# A helical minibinder against a MerR-type domain

A methionine, the only one in the site, lay among the polar side chains of a helix in the target, an HTH merR-type domain-containing protein. A minibinder of 76 residues met this surface with its first two helices. All structures and outcomes described here were predicted by computation, and none was measured in an experiment.

Target sequence: MPSSTWTISELAREFDVTPRTIRFYEDQGIVSPAREGRNRIFGPRDRTRLKLALRGKRLGLQLSEILTLIDMYDGPGDTEVQLRQYLSVLQQHRATLEQQRRDIEDTLQEISLQERQCRELLAQKP

Starting binder sequence: SEEEDKEIARRFNQAFFALYQLGQALRKKGKSEAEVNSIVKKYRKQIKELRKDPKKNAEEVKRLIEILEKKIKELQ

Modelled complex:
């Protein structure tokens, strides 16, 4: 029942993305479809790599992080080691997002102080 | 052998993980995303080229891992 190959349109539909997005990931070396005439034919490895790339994008990973993440899982390996590496990537990304949140909170506090000062000056206008 | 092939494949996975860590270290040092991407893509290309013949290049990728780890340490 499961397909062993997919067209670009089928994958675009499955993952709710445009064919242009899939071509971008081909250009980046994330997927490497075979050619059958004029058509791109994607295999199970490409589908898995596309899925991982789109997950990384949803999590807010940068392109360089997505590129290295996907290649960490390419080929045979120790499943426990691969999961620990992925956990490390997730934990580092969480720390990055938490630092960004603190920076945003600090900036919002400064904006609030400047808004108060501005309102005070406006209240003094003749 | 099958065990040797798995060990070599793990070595390439280790290389990509080290490259991820280098990207993170560069970001912590304030490098722009454009600079990080440029550096990561260069090393990624090298690792992928070596992976085309993993047995032949097994020692070279080990040396590349050591280079990446040294660069990470220098950024800390």
């Amino acid at each position: 029942m499961p397909s062993s190959t997919w067209t670009i349109s089928e994958l675009a539909r499955e993952f709710d993305v445009t064919p242009r997005t899939i071509r971008f990931y081909e250009d980046q070396g994330i997927v490497s479809p075979a050619r059958e005439g004029r058509n791109r034919i994607f295999g199970p490895r490409d589908r898995t790599r596309l899925k991982l790339a789109l997950r990384g994008k949803r999590l807010g990973l940068q392109l360089s992080e997505i590129l290295t993440l996907i290649d960490m899982y390419d080929g045979p390996g120790d499943t426990e080691v691969q999961l620990r590496q992925y956990l490390s990537v997730l934990q580092q990304h969480r720390a990055t997002l938490e630092q960004q949140r603190r920076d945003i909170e600090d900036t919002l506090q400064e904006i609030s102080l400047q808004e108060r000062q501005c309102r005070e000056l406006l209240a003094q206008k003749p | 052998s099958e065990e040797e092939d798995k060990e070599i494949a793990r070595r390439f996975n280790q290389a990509f993980f080290a490259l991820y860590q280098l990207g993170q270290a560069l970001r912590k040092k304030g490098k722009s995303e454009a600079e990080v991407n440029s550096i990561v893509k260069k090393y990624r290309k090298q690792i992928k080229e070596l992976r085309k013949d993993p047995k032949k290049n097994a020692e070279e990728v080990k040396r590349l891992i050591e280079i990446l780890e040294k660069k990470i340490k220098e950024l800390q």

That methionine, M72, followed the acidic D71 and preceded a loop running from G75 to D78. Each design made one swap in the template, meaning the best binder found up to that point.

## The central patch and its polar borders

The first design made the swap N13W in binder helix 1, where the asparagine had only grazed target D71, M72, P76, G77 and Q82. The modelled interaction got weaker. Tryptophan settled against target M72, V81 and Q85, but binder F17 lost touch with target S88, suggesting that the large ring disturbed its neighbors.

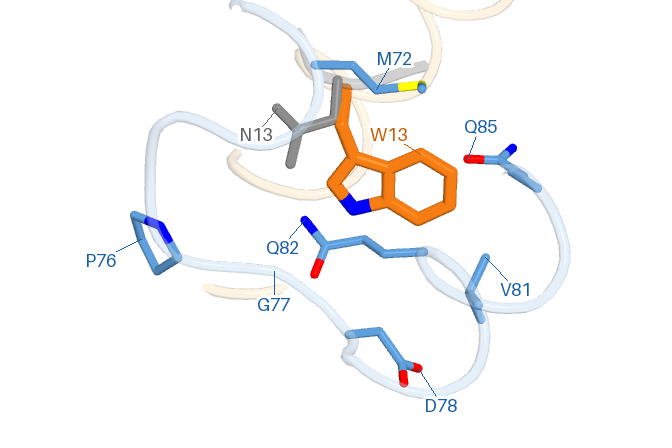
The N13W swap, with the old side chain in gray, the new one in orange, and target residues including M72, V81 and Q85 in blue. Each close-up shows one of several predicted models, with close polar atoms joined by dashes; some don't hold up in repeat predictions, and the text doesn't count them.

Binder F16, one turn along, rested on target D71 and M72. The swap F16N was disfavored by the calculation. Asparagine kept both partners and hydrogen-bonded to the D71 backbone, while binder N37 and V40 lost contacts with target S64. A small amide probably could not replace the broad surface that a ring offered to methionine.

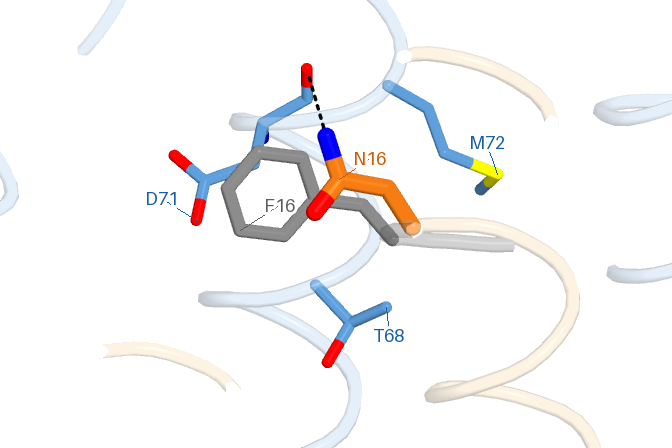
F16N beside target T68, D71 and M72.

In helix 2, R51Y replaced a binder arginine that formed a salt bridge with target D74 but lay near the positive target R45. The predicted effect was neutral, and the template was retained. Tyrosine leaned on target P76 instead. Giving up an attraction and a repulsion together may have left the balance unchanged.

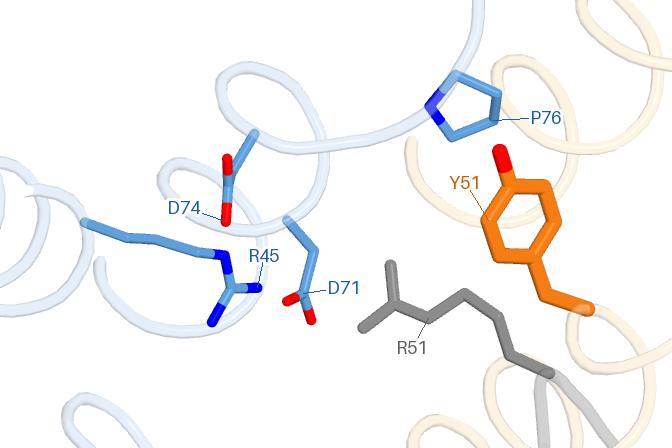
R51Y with target R45, D74 and P76.

Binder K41, also in helix 2, hydrogen-bonded to target Q28 and lay along L67. With K41R, predicted binding stayed about the same, so the swap was not adopted. Arginine reproduced both contacts, as might be expected of another long side chain with a hydrocarbon stem and a hydrogen-donating tip.

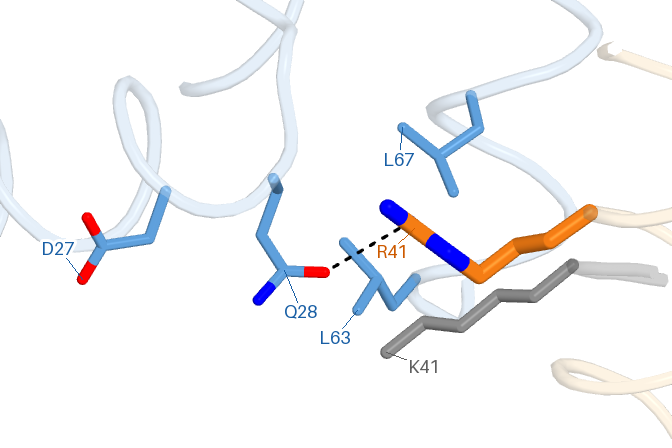
K41R near target Q28 and L67.

The swap F17N changed a helix 1 ring that touched target M72, Q85 and S88. The calculation showed no real preference, and phenylalanine stayed. Asparagine reached only Q85, while binder Y20 gained a hydrogen bond to target E65. Either that bond compensated or the ring had contributed little.

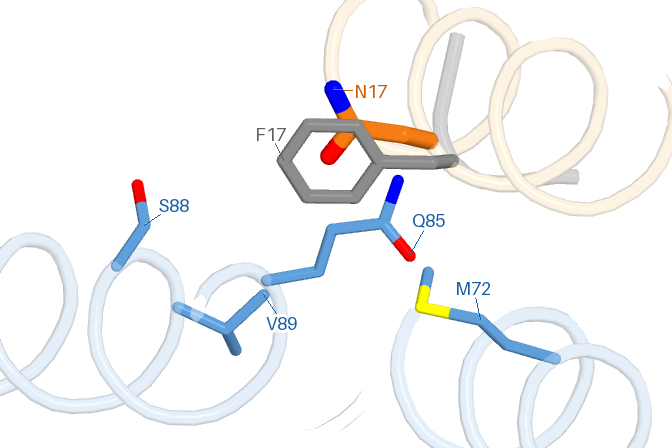
F17N facing target M72, Q85 and S88.

## The helix face bearing L67 and D71

Binder R44 in helix 2 hydrogen-bonded to the backbone of target Q28 and G29, lay against L67 and formed a salt bridge with D71, close to the positive target R49. The R44L design was a better predicted binder and became the template. Leucine gave up the polar bonds and nestled against L67 and D71, while binder Y20 and R51 gained hydrogen bonds to target E65 and the D74 backbone, respectively. A compact nonpolar contact, free of repulsion from R49, plausibly outweighed bonds for which arginine had to shed water.

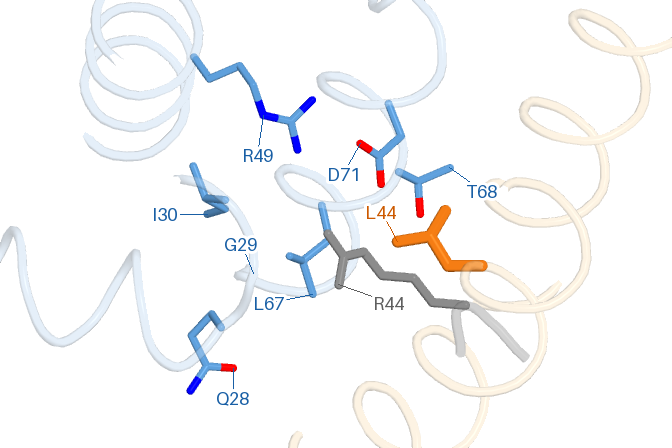
R44L among target Q28, G29, R49, L67 and D71.

On this template, F16Y added a hydroxyl to the binder ring lying over target D71 and M72. The modelled interaction got stronger, and Y16 was carried forward with L44. Tyrosine kept the same partners and showed no steady hydrogen bond to the target. Binder F12 and N13, however, gained contacts with target P76 and G77, respectively, so the benefit may have come from better seating against the loop.

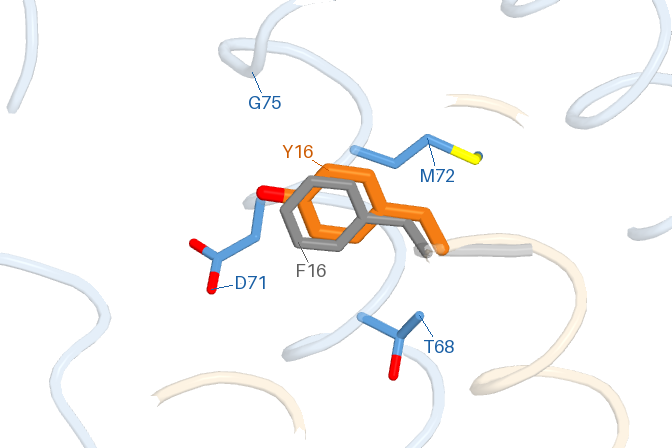
F16Y with target T68, D71, M72 and G75.

The next design, K41A, shortened the binder lysine that reached target Q28 and L67. The predicted effect was negative. Alanine made no lasting contact with the target. Since arginine had been tolerated here, the position appeared to need length and a polar tip more than lysine in particular.

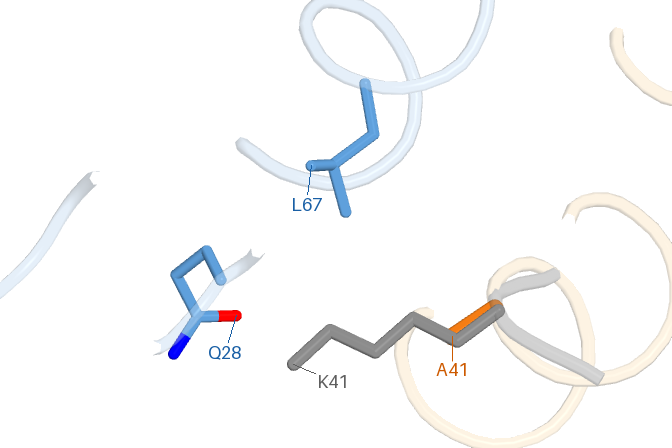
K41A opposite target Q28 and L67.

Y16R exchanged the binder tyrosine on target D71 and M72 for a flexible, positive side chain. This design was a much poorer predicted binder. Arginine touched both residues and hydrogen-bonded to the D71 backbone, but formed no salt bridge, and the loop contacts that had arrived with tyrosine disappeared. Together with F16N, this suggested that a backbone hydrogen bond was no substitute for an aromatic ring.

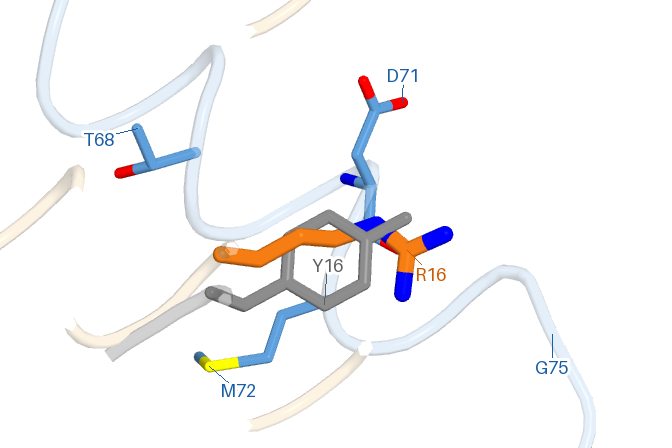
Y16R alongside target D71, M72 and G75.

## The target loop and the edge near S64

Binder A9, early in helix 1, sat against target G77. The swap A9T was predicted to be deleterious. Threonine still met G77, but binder F12 left target P76, and binder N13 lost both its G77 contact and its hydrogen bond to the target D78 backbone. The branched side chain probably held the loop away from the helix.

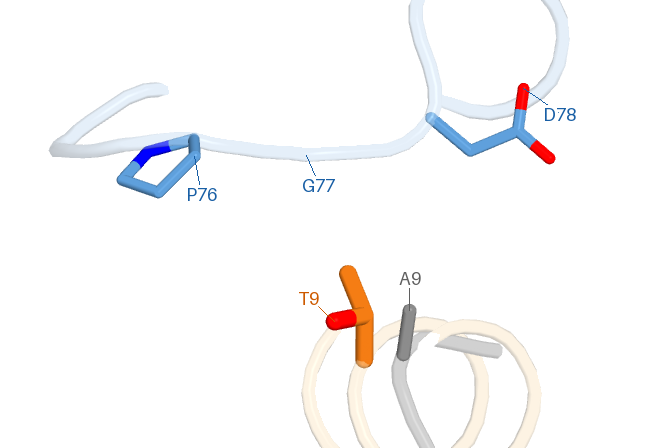
A9T at target loop residues P76, G77 and D78.

In helix 2, V40T put a hydroxyl in place of a methyl on the binder valine that touched target S64. The calculation disfavored it. Threonine preserved that contact, although binder Y20 lost its hydrogen bond to target E65 and some loop contacts lapsed. Because the two side chains were so alike in shape, a likely cost was partly burying a hydroxyl that found no bonding partner on the target.

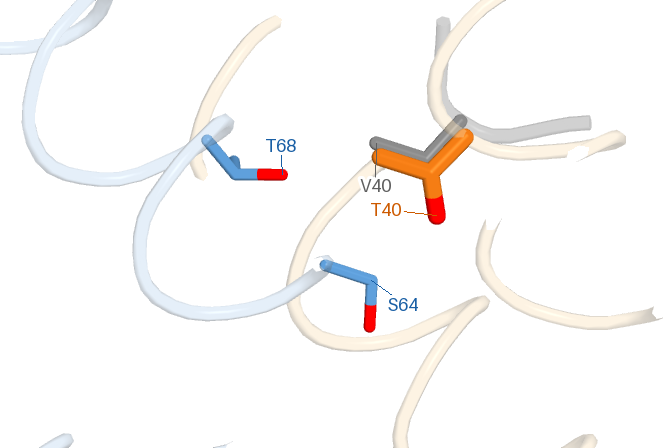
V40T next to target S64 and T68.

N13W was then tried on the current template, where the binder asparagine touched target G77 and V81, hydrogen-bonded to the D78 backbone, and bonded through its own backbone to Q85. The modelled interaction became far weaker. Tryptophan lay on V81 and Q85 without those hydrogen bonds. The penalty exceeded that seen in the starting binder, perhaps because asparagine now had more to lose.

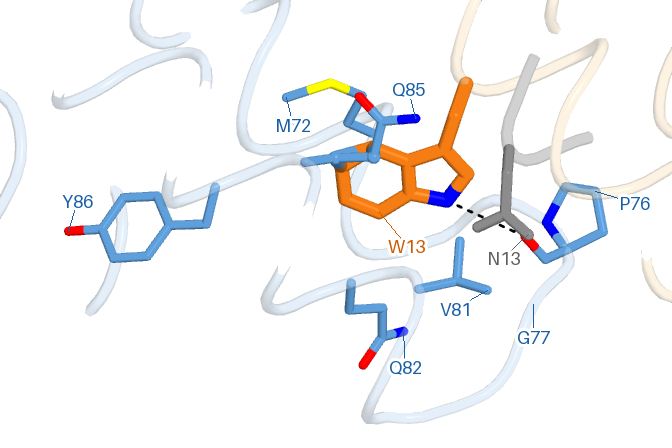
N13W on the later template, with target G77, V81 and Q85.

Binder V36 in helix 2 only brushed target S64. The predicted effect of V36Y was strongly negative. Tyrosine reached target Q62, and binder R27 gained a salt bridge with target E65, but binder Y20 and N13 lost their hydrogen bonds to target E65 and D78, respectively. Extra bulk at this edge may have shifted the whole binder, with consequences as far away as the loop.

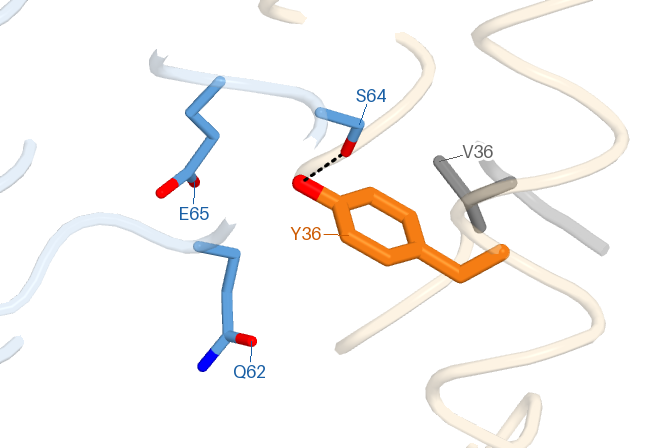
V36Y near target Q62, S64 and E65.

One turn earlier, E33R reversed the charge of a binder glutamate resting on target Q62. The swap was heavily disfavored by the calculation. Arginine scarcely reached Q62, binder Q24 lost its hydrogen bond to target E65, and binder N13 loosened from the loop. The small local contact did not readily explain so large an effect, although altered charge balance near binder R27 was one possibility.

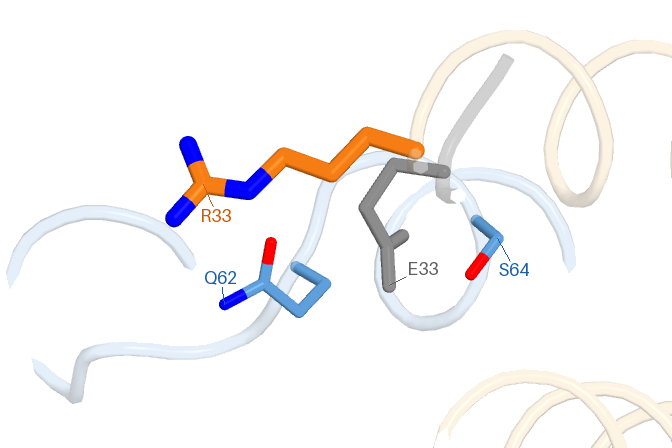
E33R beside target Q62 and S64.

A9H placed an imidazole ring where the binder alanine met target G77. The result was a poorer predicted binder. Histidine lay on target P76 instead, and binder F12 and N13 lost the same loop contacts as they had with threonine. Two differently shaped replacements thus pointed to a shortage of room at position 9.

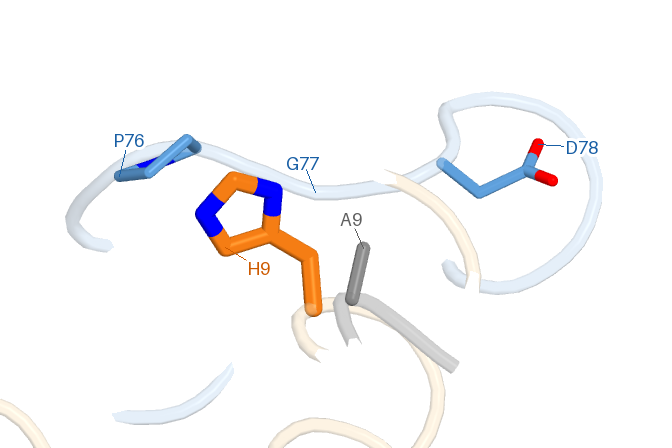
A9H against target P76, G77 and D78.

## The aromatic row and the charged flank

Binder Y20 in helix 1 hydrogen-bonded to target E65 and pressed against both E65 and V89. Y20Q was predicted to be highly deleterious. Glutamine touched target E65, T68 and V89 and bonded to the E65 backbone, while binder F17 lost target S88 and binder N13 lost loop contacts. A flexible amide could reach the same partners, but apparently could not fill the space as the rigid ring had.

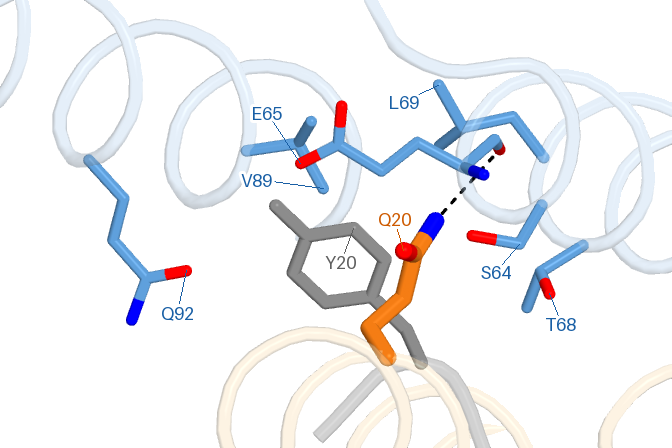
Y20Q among target E65, T68, V89 and Q92.

F17Y added a hydroxyl to the neighboring binder ring, which lay on target Q85 and S88. The modelled interaction was essentially unchanged, and the template stood. Tyrosine retained those contacts and hydrogen-bonded to target S88 and Q92. Such bonds may merely have replaced bonds to water, and the equally neutral F17N supported the view that this position was permissive.

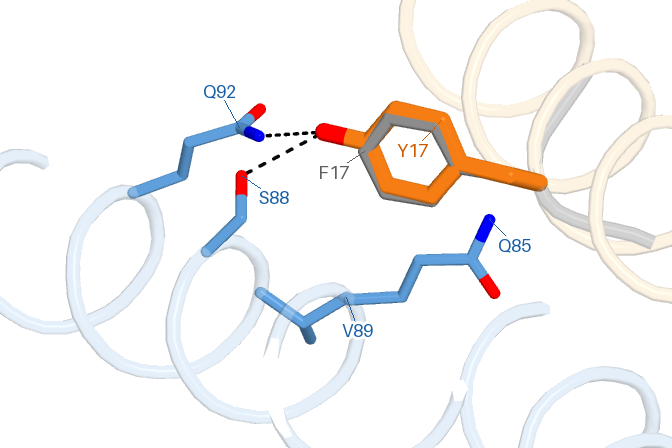
F17Y facing target Q85, S88 and Q92.

In the template, binder K48 of helix 2 formed a salt bridge with target D71 while lying near the positive target R49. The swap K48R was predicted to be beneficial and was kept. Arginine had the same attractive and repulsive partners, and binder N13 gained a contact with target D78. The broader guanidinium group may have paired better with the D71 carboxylate, though the contacts alone did not establish why it was favored.

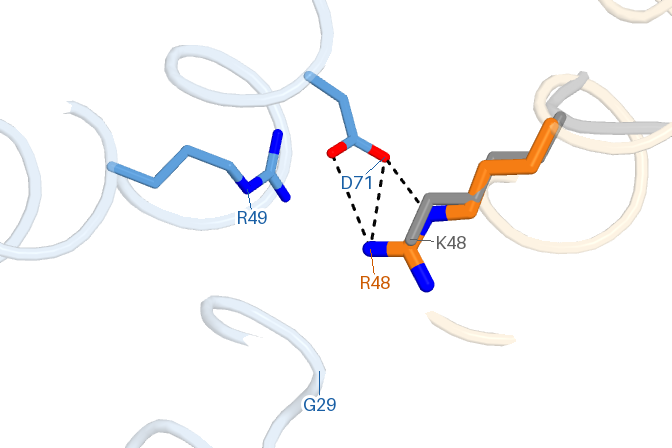
K48R with target G29, R49 and D71.

## The assembled interface

The best design overall combined R44L, F16Y and K48R. It was a far better predicted binder than the starting sequence, and its interface was modelled with confidence.

Final binder sequence: SEEEDKEIARRFNQAYFALYQLGQALRKKGKSEAEVNSIVKKYLKQIRELRKDPKKNAEEVKRLIEILEKKIKELQ

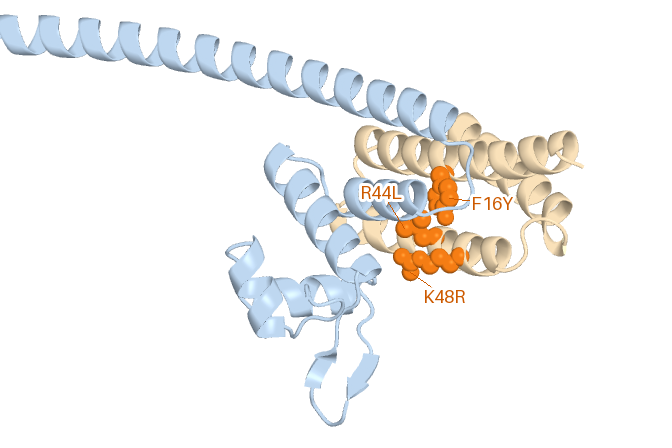
The whole final complex, with the target in pale blue, the binder in pale orange, and side chains that differ from the start as orange spheres.

On binder helix 1, the predictions favored aromatic rings at two positions: Y16 over target D71 and M72, and Y20 against target E65 and V89. Flexible polar replacements fared worse at both, even when they formed hydrogen bonds, whereas position 17 accepted phenylalanine, tyrosine or asparagine. Beside the target loop, the favored binder residues were a small alanine at 9 and an asparagine at 13 able to bond to the loop backbone.

On binder helix 2, the predictions favored nonpolar V40 and L44 along the target helix, a long hydrogen donor at 41 to reach target Q28, and arginine at 48 to pair with target D71. Position 51 tolerated tyrosine in the starting binder. The changes to avoid, by these calculations, were added bulk at binder positions 9, 13 and 36, arginine in place of E33, a hydroxyl at 40, a shortened side chain at 41, and loss of the ring at 16 or 20.